Nanobody design against a bacterial DUF2190 family protein

Target sequence: MKSFVQHGDTLTVVAPTAVGSGEGVLVGSIFGVAVTAAAGGANVPIKTTGVFNLAKTGSQEWNAGDLVYWDNANKRCTTVATGNALIGVAVAPVPDGAGDTIGRVRLNGAFGFPVAA

Starting nanobody, numbered sequentially along the chain: EVQLLESGGGLVQPGGSLRLSCAASGRTDGIYIMAWFRQAPGKERELVSEIDHRGGTNYADSVKGRFTISRDNSKNTLYLQMNSLKPEDTAVYYCNALILRDLNFYSYWGQGTLVTVSS

All structures and effects described here are computed from models of the binding interface, and none has been measured.

Design 1. I33V and L103F are made together in the starting nanobody. Ile33 in CDR1 only grazes target Arg76, while Leu103 in CDR3 packs against target Ser21 and Gly22. Predicted binding is essentially unchanged, and the starting design remains the current lead. Val33 makes no steady contact. Phe103 keeps leucine's partners and also reaches target Ala34 and Val35, but binder Leu100 loses its contact with Ser21, which may offset the gain.

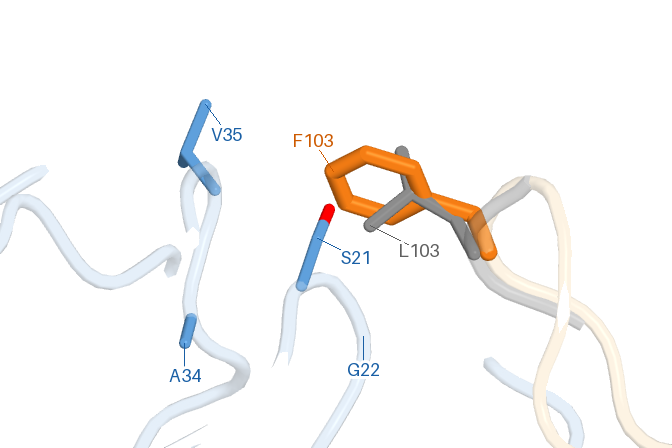
L103F beside target Ser21, Gly22, Ala34 and Val35, with the old side chain in gray, the new one in orange and target residues in blue. These views use one predicted model apiece and draw its polar contacts as dashes; the text counts only contacts that most of the models share.

Design 2. Y32F removes the hydroxyl from a CDR1 tyrosine that packs against target Glu23 and Ala55 and hydrogen-bonds to the backbone of target Lys75. The substitution is predicted to impair binding severely. The complex can no longer be modelled with confidence. Since the ring is retained, the hydroxyl and its likely role in that backbone bond appear important.

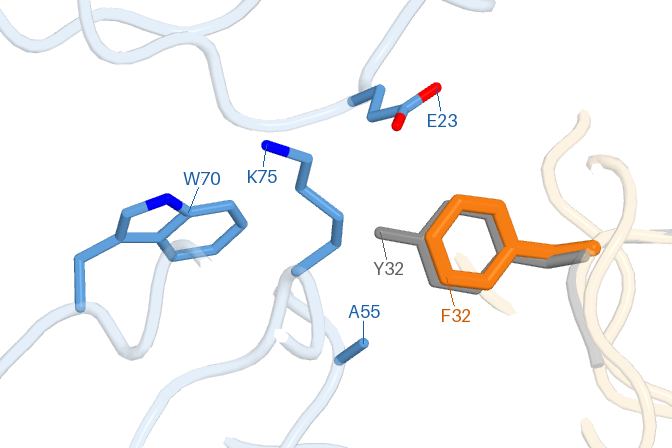
Y32F with target Glu23, Ala55, Trp70 and Lys75.

Design 3. L98F enlarges a CDR3 residue that rests against target Ile102. Predicted binding is greatly reduced, and no reliable binding mode emerges. Both side chains are hydrophobic, so shape is the probable cause: a rigid aromatic ring may not fit where leucine does.

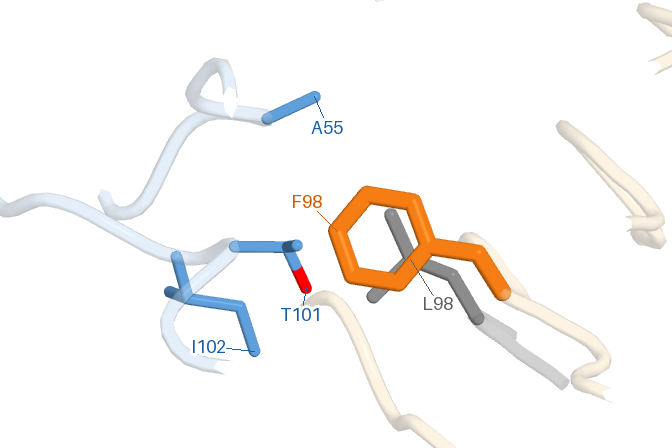
L98F with target Ala55, Thr101 and Ile102.

Design 4. L100F changes the CDR3 leucine lying along target Ser21, Gly22 and Glu23. This design underperforms the current lead in silico by a wide margin. Its placement on the target is uncertain, so new contacts cannot be assigned. Packing over a glycine brings a side chain close to the target backbone, which may leave little tolerance for a different shape.

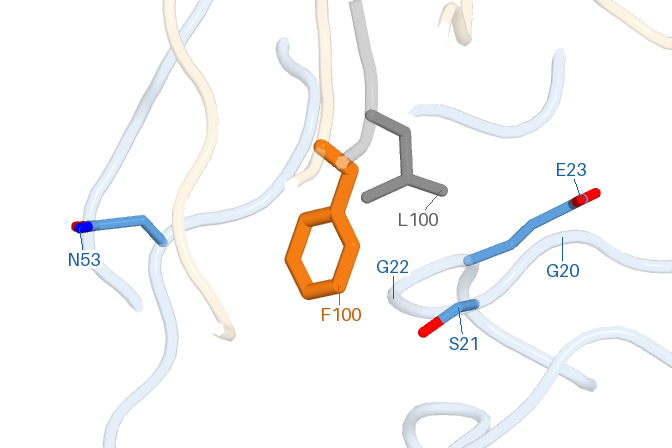
L100F with target Gly20, Ser21, Gly22, Glu23 and Asn53.

Design 5. Y32D puts a short acid in place of the tyrosine that contacts target Glu23, Ala55 and the Lys75 backbone. Predicted binding is sharply reduced, with no dependable model of the complex. Aspartate lacks tyrosine's reach and packing surface, and it would probably bring a negative charge near Glu23.

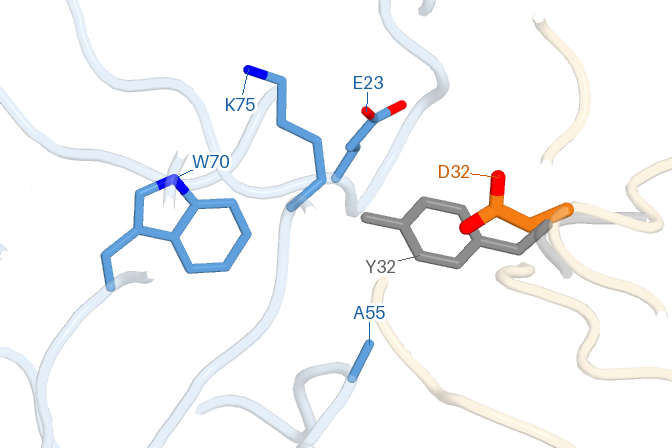
Y32D overlaid on the earlier design's pose, with target Glu23, Ala55, Trp70 and Lys75.

Design 6. R54K is paired with N104P. Arg54 in CDR2 packs against target Lys75 despite their shared positive charge, and Asn104 in CDR3 hydrogen-bonds to target Asn53. Together they are predicted to impair binding greatly, leaving the binder's position unresolved. Lysine retains the like charge, while proline removes hydrogen-bonding groups and constrains the loop. Either could be responsible.

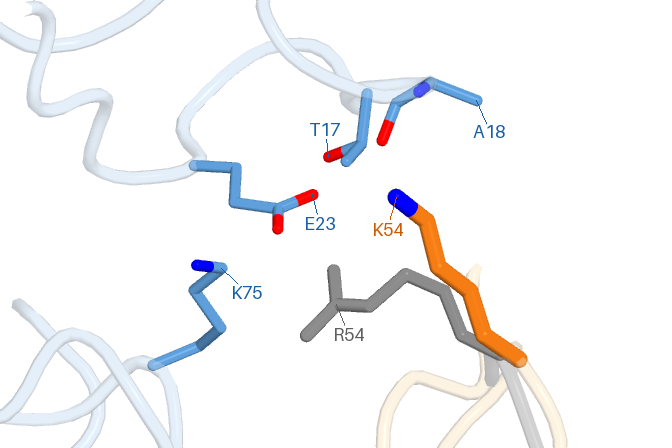
R54K overlaid on the earlier design's pose, with target Thr17, Ala18, Glu23 and Lys75.

Design 7. F105Y and S107E both fall in CDR3. Phe105 packs against target Asn53, Leu54, Ala55 and Ile102, whereas Ser107 only brushes Ile102. The pair underperforms badly in silico and yields no trustworthy complex. An added hydroxyl may be hard to accommodate on this largely nonpolar patch, although the new charge at 107 could also be at fault.

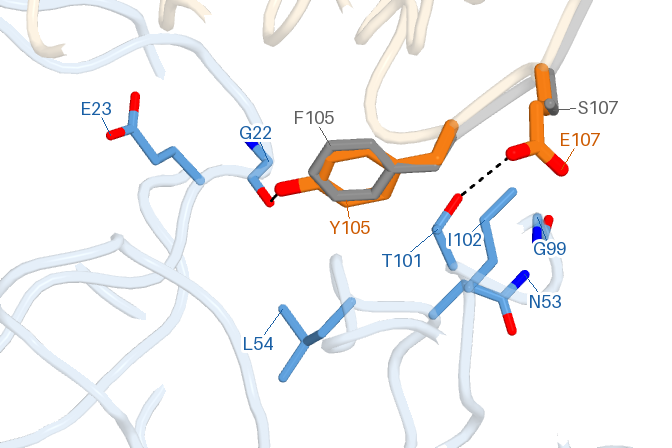
F105Y and S107E with target Gly22, Glu23, Asn53, Leu54, Gly99, Thr101 and Ile102.

Design 8. E50K and L103I alter the CDR2 glutamate that forms a salt bridge with target Arg76 and the leucine lying on target Ser21 and Gly22. Predicted binding is much reduced, and the model settles on no convincing arrangement. Turning attraction to Arg76 into repulsion is the likelier explanation, but an effect of isoleucine's branching cannot be excluded.

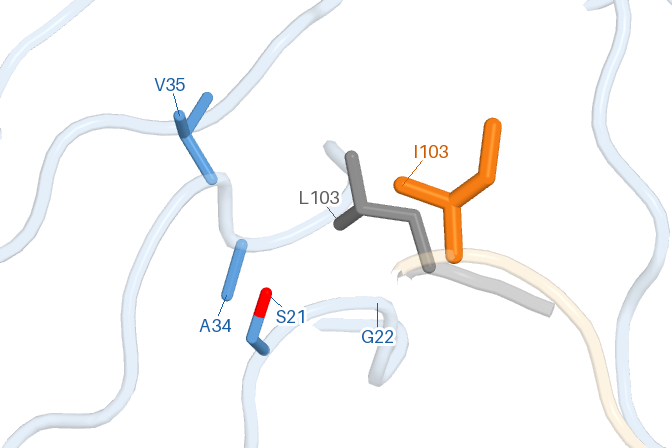
L103I overlaid on the earlier design's pose, with target Ser21, Gly22, Ala34 and Val35.

Design 9. E50D shortens the acid paired with target Arg76, and Y106G removes a CDR3 side chain in marginal contact with target Ile102. Predicted binding is improved, and this design becomes the current lead, with both substitutions carried forward. Asp50 keeps the salt bridge, and Gly106 remains peripheral. Elsewhere, binder Arg54 gains a hydrogen bond to the backbone of target Ala18, while binder Asn104 loses its bond to target Asn53. These shifts suggest a small resettling of the loops, which this comparison cannot assign to either substitution.

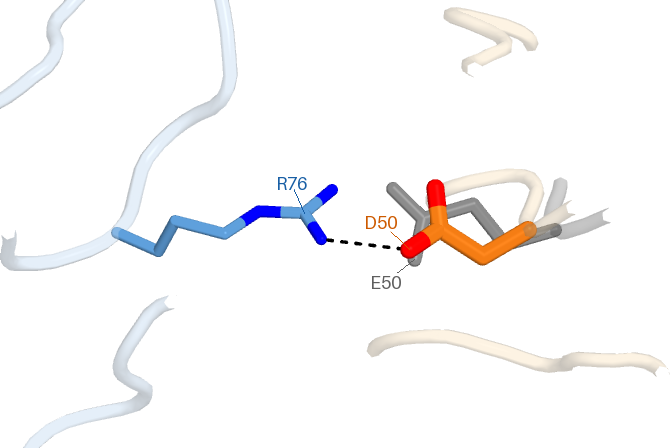
E50D with target Arg76.

Design 10. Y32R and D50N replace the tyrosine bonded to the target Lys75 backbone and the aspartate paired with target Arg76. The combination is predicted to impair binding heavily, and no credible bound structure results. Arginine cannot reproduce tyrosine's ring and hydroxyl, and neutral asparagine cannot form a salt bridge, so two anchors are probably disturbed at once.

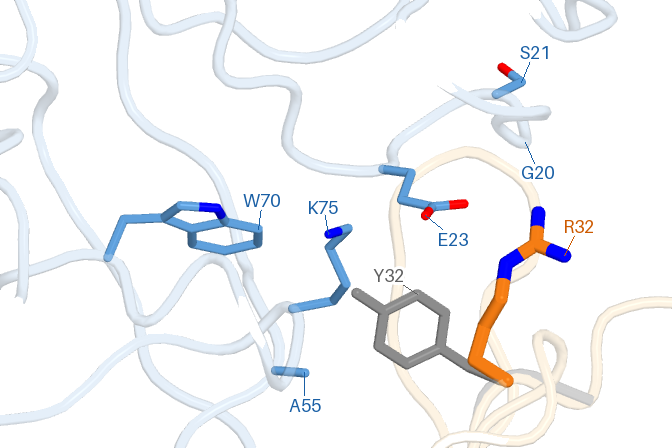
Y32R overlaid on the earlier design's pose, with target Gly20, Ser21, Glu23, Ala55, Trp70 and Lys75.

Design 11. R54Q neutralizes a CDR2 residue with mixed contacts. In the current lead, Arg54 hydrogen-bonds to target Thr17 and the Ala18 backbone and forms a salt bridge with target Glu23, but it also lies near the positive Lys75. The design outperforms the current lead in silico and takes its place. Gln54 preserves both hydrogen bonds. Relief of the repulsion from Lys75 apparently outweighs the lost salt bridge.

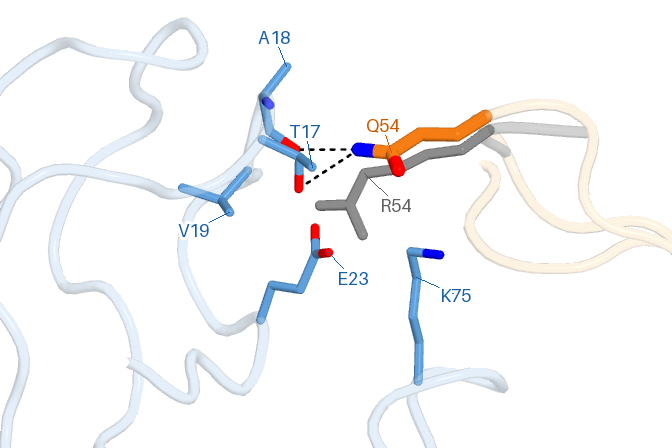
R54Q with target Thr17, Ala18, Val19, Glu23 and Lys75.

Design 12. D50E restores the original glutamate in place of the aspartate that pairs with target Arg76. Predicted binding is reduced, so Asp50 stays. The salt bridge survives, but binder Leu98 loses a contact with target Ala55 that it has in the current lead. The shorter acid may seat the binder more favorably, and this single substitution suggests that E50D contributed to the gain in design 9.

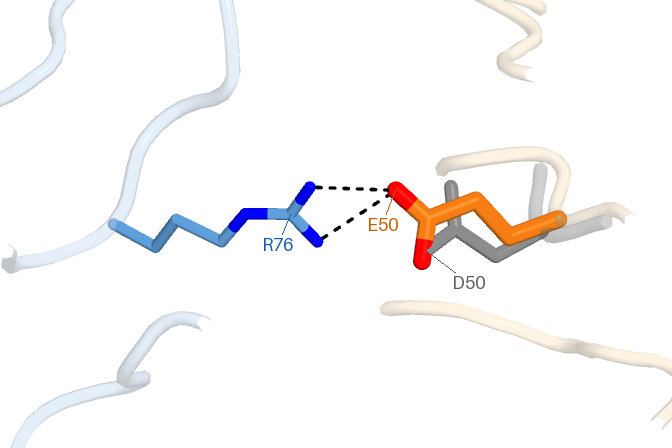
D50E with target Arg76.

Design 13. S107Q lengthens a CDR3 residue that makes only glancing contact with target Ile102. Predicted binding is about the same, and the substitution is not kept. Gln107 hydrogen-bonds to target Thr101 and the Gly99 backbone, while binder His53 and Gln54 gain packing against target Glu23 and Lys75, respectively. The contacts alone do not explain the lack of benefit, though exposed hydrogen bonds often do little more than replace bonds to water.

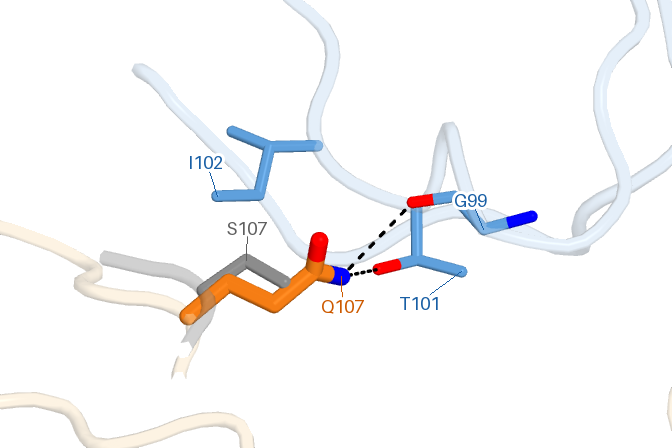
S107Q with target Gly99, Thr101 and Ile102.

Design 14. L98P and L100I change two CDR3 leucines, the first packed against target Ala55 and Ile102, the second against target Ser21, Gly22 and Glu23. In silico, the design underperforms drastically, and its docking is unreliable. Proline may distort the backbone, and isoleucine branches closer to it than leucine does. Their effects cannot be separated, but together with designs 3 and 4 the result suggests that leucine's shape matters here.

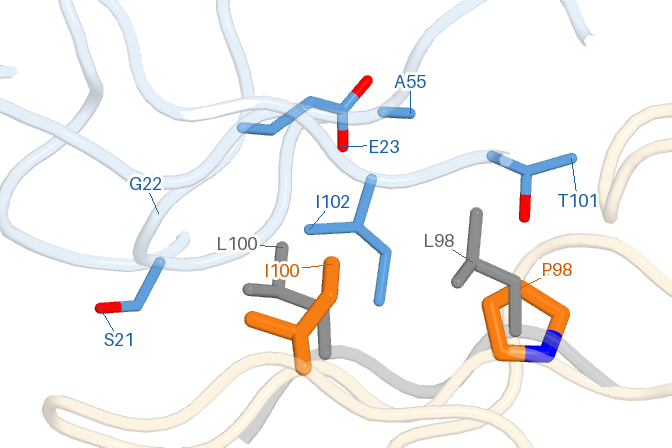
L98P and L100I overlaid on the earlier design's pose, with target Ser21, Gly22, Glu23, Ala55, Thr101 and Ile102.

Design 15. G106R places a long, charged side chain at a position that scarcely reaches target Ile102. Predicted binding shows no real change, and the current lead keeps Gly106. Arg106 makes the same faint contact, so its side chain probably points mostly into solvent.

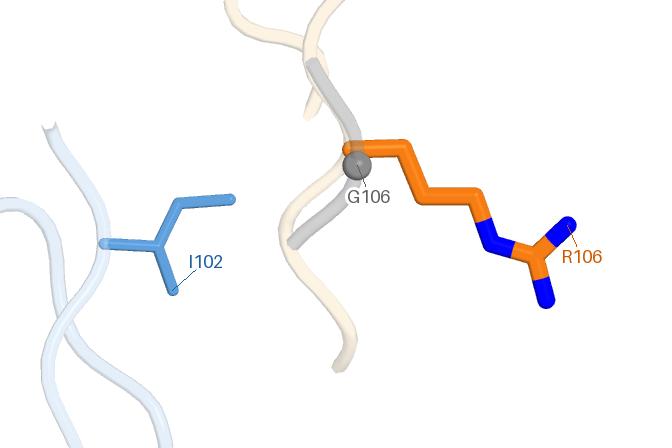
G106R with target Ile102.

Design 16. Q54D is combined with F105L. Gln54 hydrogen-bonds to target Thr17 and the Ala18 backbone, and Phe105 packs against target Asn53, Leu54, Ala55 and Ile102. The pair is predicted to improve binding, and both substitutions enter the current lead. Asp54 gives up the Ala18 bond but keeps the one to Thr17, and it packs against target Lys75 and forms a salt bridge with it. Leu105 retains the hydrophobic partners and loses Asn53. Binder Asp52 and His53 gain packing on target Lys75 and Glu23, respectively, while binder Leu98 loses target Ala55. Charge pairing with Lys75 is a plausible source of the gain, but neither substitution is tested alone.

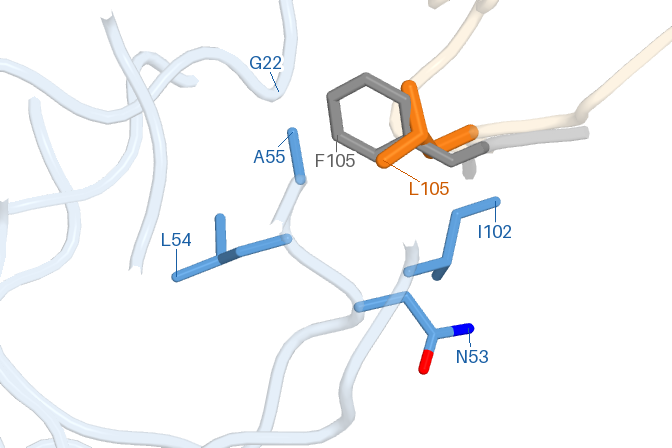
F105L with target Gly22, Asn53, Leu54, Ala55 and Ile102.

Design 16 is the best overall. It differs from the start by E50D, R54D, F105L and Y106G, its interface is modelled with confidence, and its predicted binding is greatly improved over that of the starting nanobody.

Final sequence: EVQLLESGGGLVQPGGSLRLSCAASGRTDGIYIMAWFRQAPGKERELVSDIDHDGGTNYADSVKGRFTISRDNSKNTLYLQMNSLKPEDTAVYYCNALILRDLNLGSYWGQGTLVTVSS

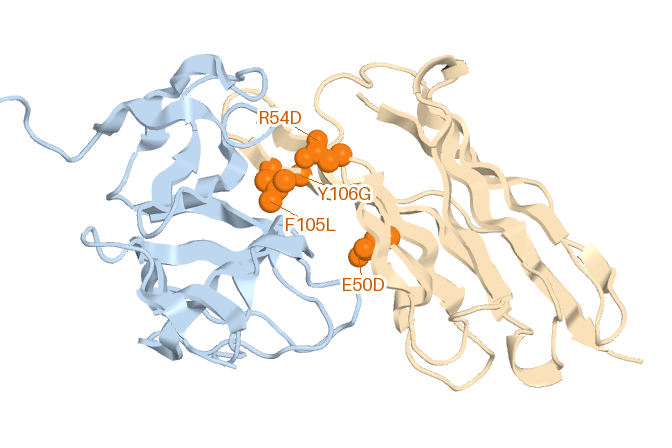
The final complex, with the target in pale blue, the binder in pale orange and side chains that differ from the start as orange spheres.

Against this target, the predictions favor an acidic CDR2 facing target Lys75 and Arg76. Binder position 50 pairs with Arg76 and does better as aspartate than as glutamate. At binder position 54, glutamine is preferred to arginine, and the best design has aspartate, which joins Asp52 in forming salt bridges with Lys75. In CDR1, they favor Tyr32, which combines ring packing on target Glu23 and Ala55 with a hydrogen bond to the Lys75 backbone.

In CDR3, the predictions favor leucine at 98 against target Ile102 and at 100 along target Ser21 to Glu23. A nonpolar leucine or phenylalanine at 105 covers target Leu54, Ala55 and Ile102. Position 103 appears to accept either of those residues, while the larger side chains tried singly at 106 and 107 bring no predicted gain. The remaining contacts are never varied, so their importance is untested: binder His53 and Asn58 hydrogen-bond to target Glu23 and Asn74, respectively, and framework Phe37 and Trp109 rest on the target loop at Ala98 and Gly99.

The predictions argue against replacing Tyr32, putting phenylalanine at 98 or 100, or placing positive charge at 54. They also suggest avoiding loss of the acid at 50, tyrosine at 105 and proline at 98 or 104, although those substitutions are seen only in combination with others.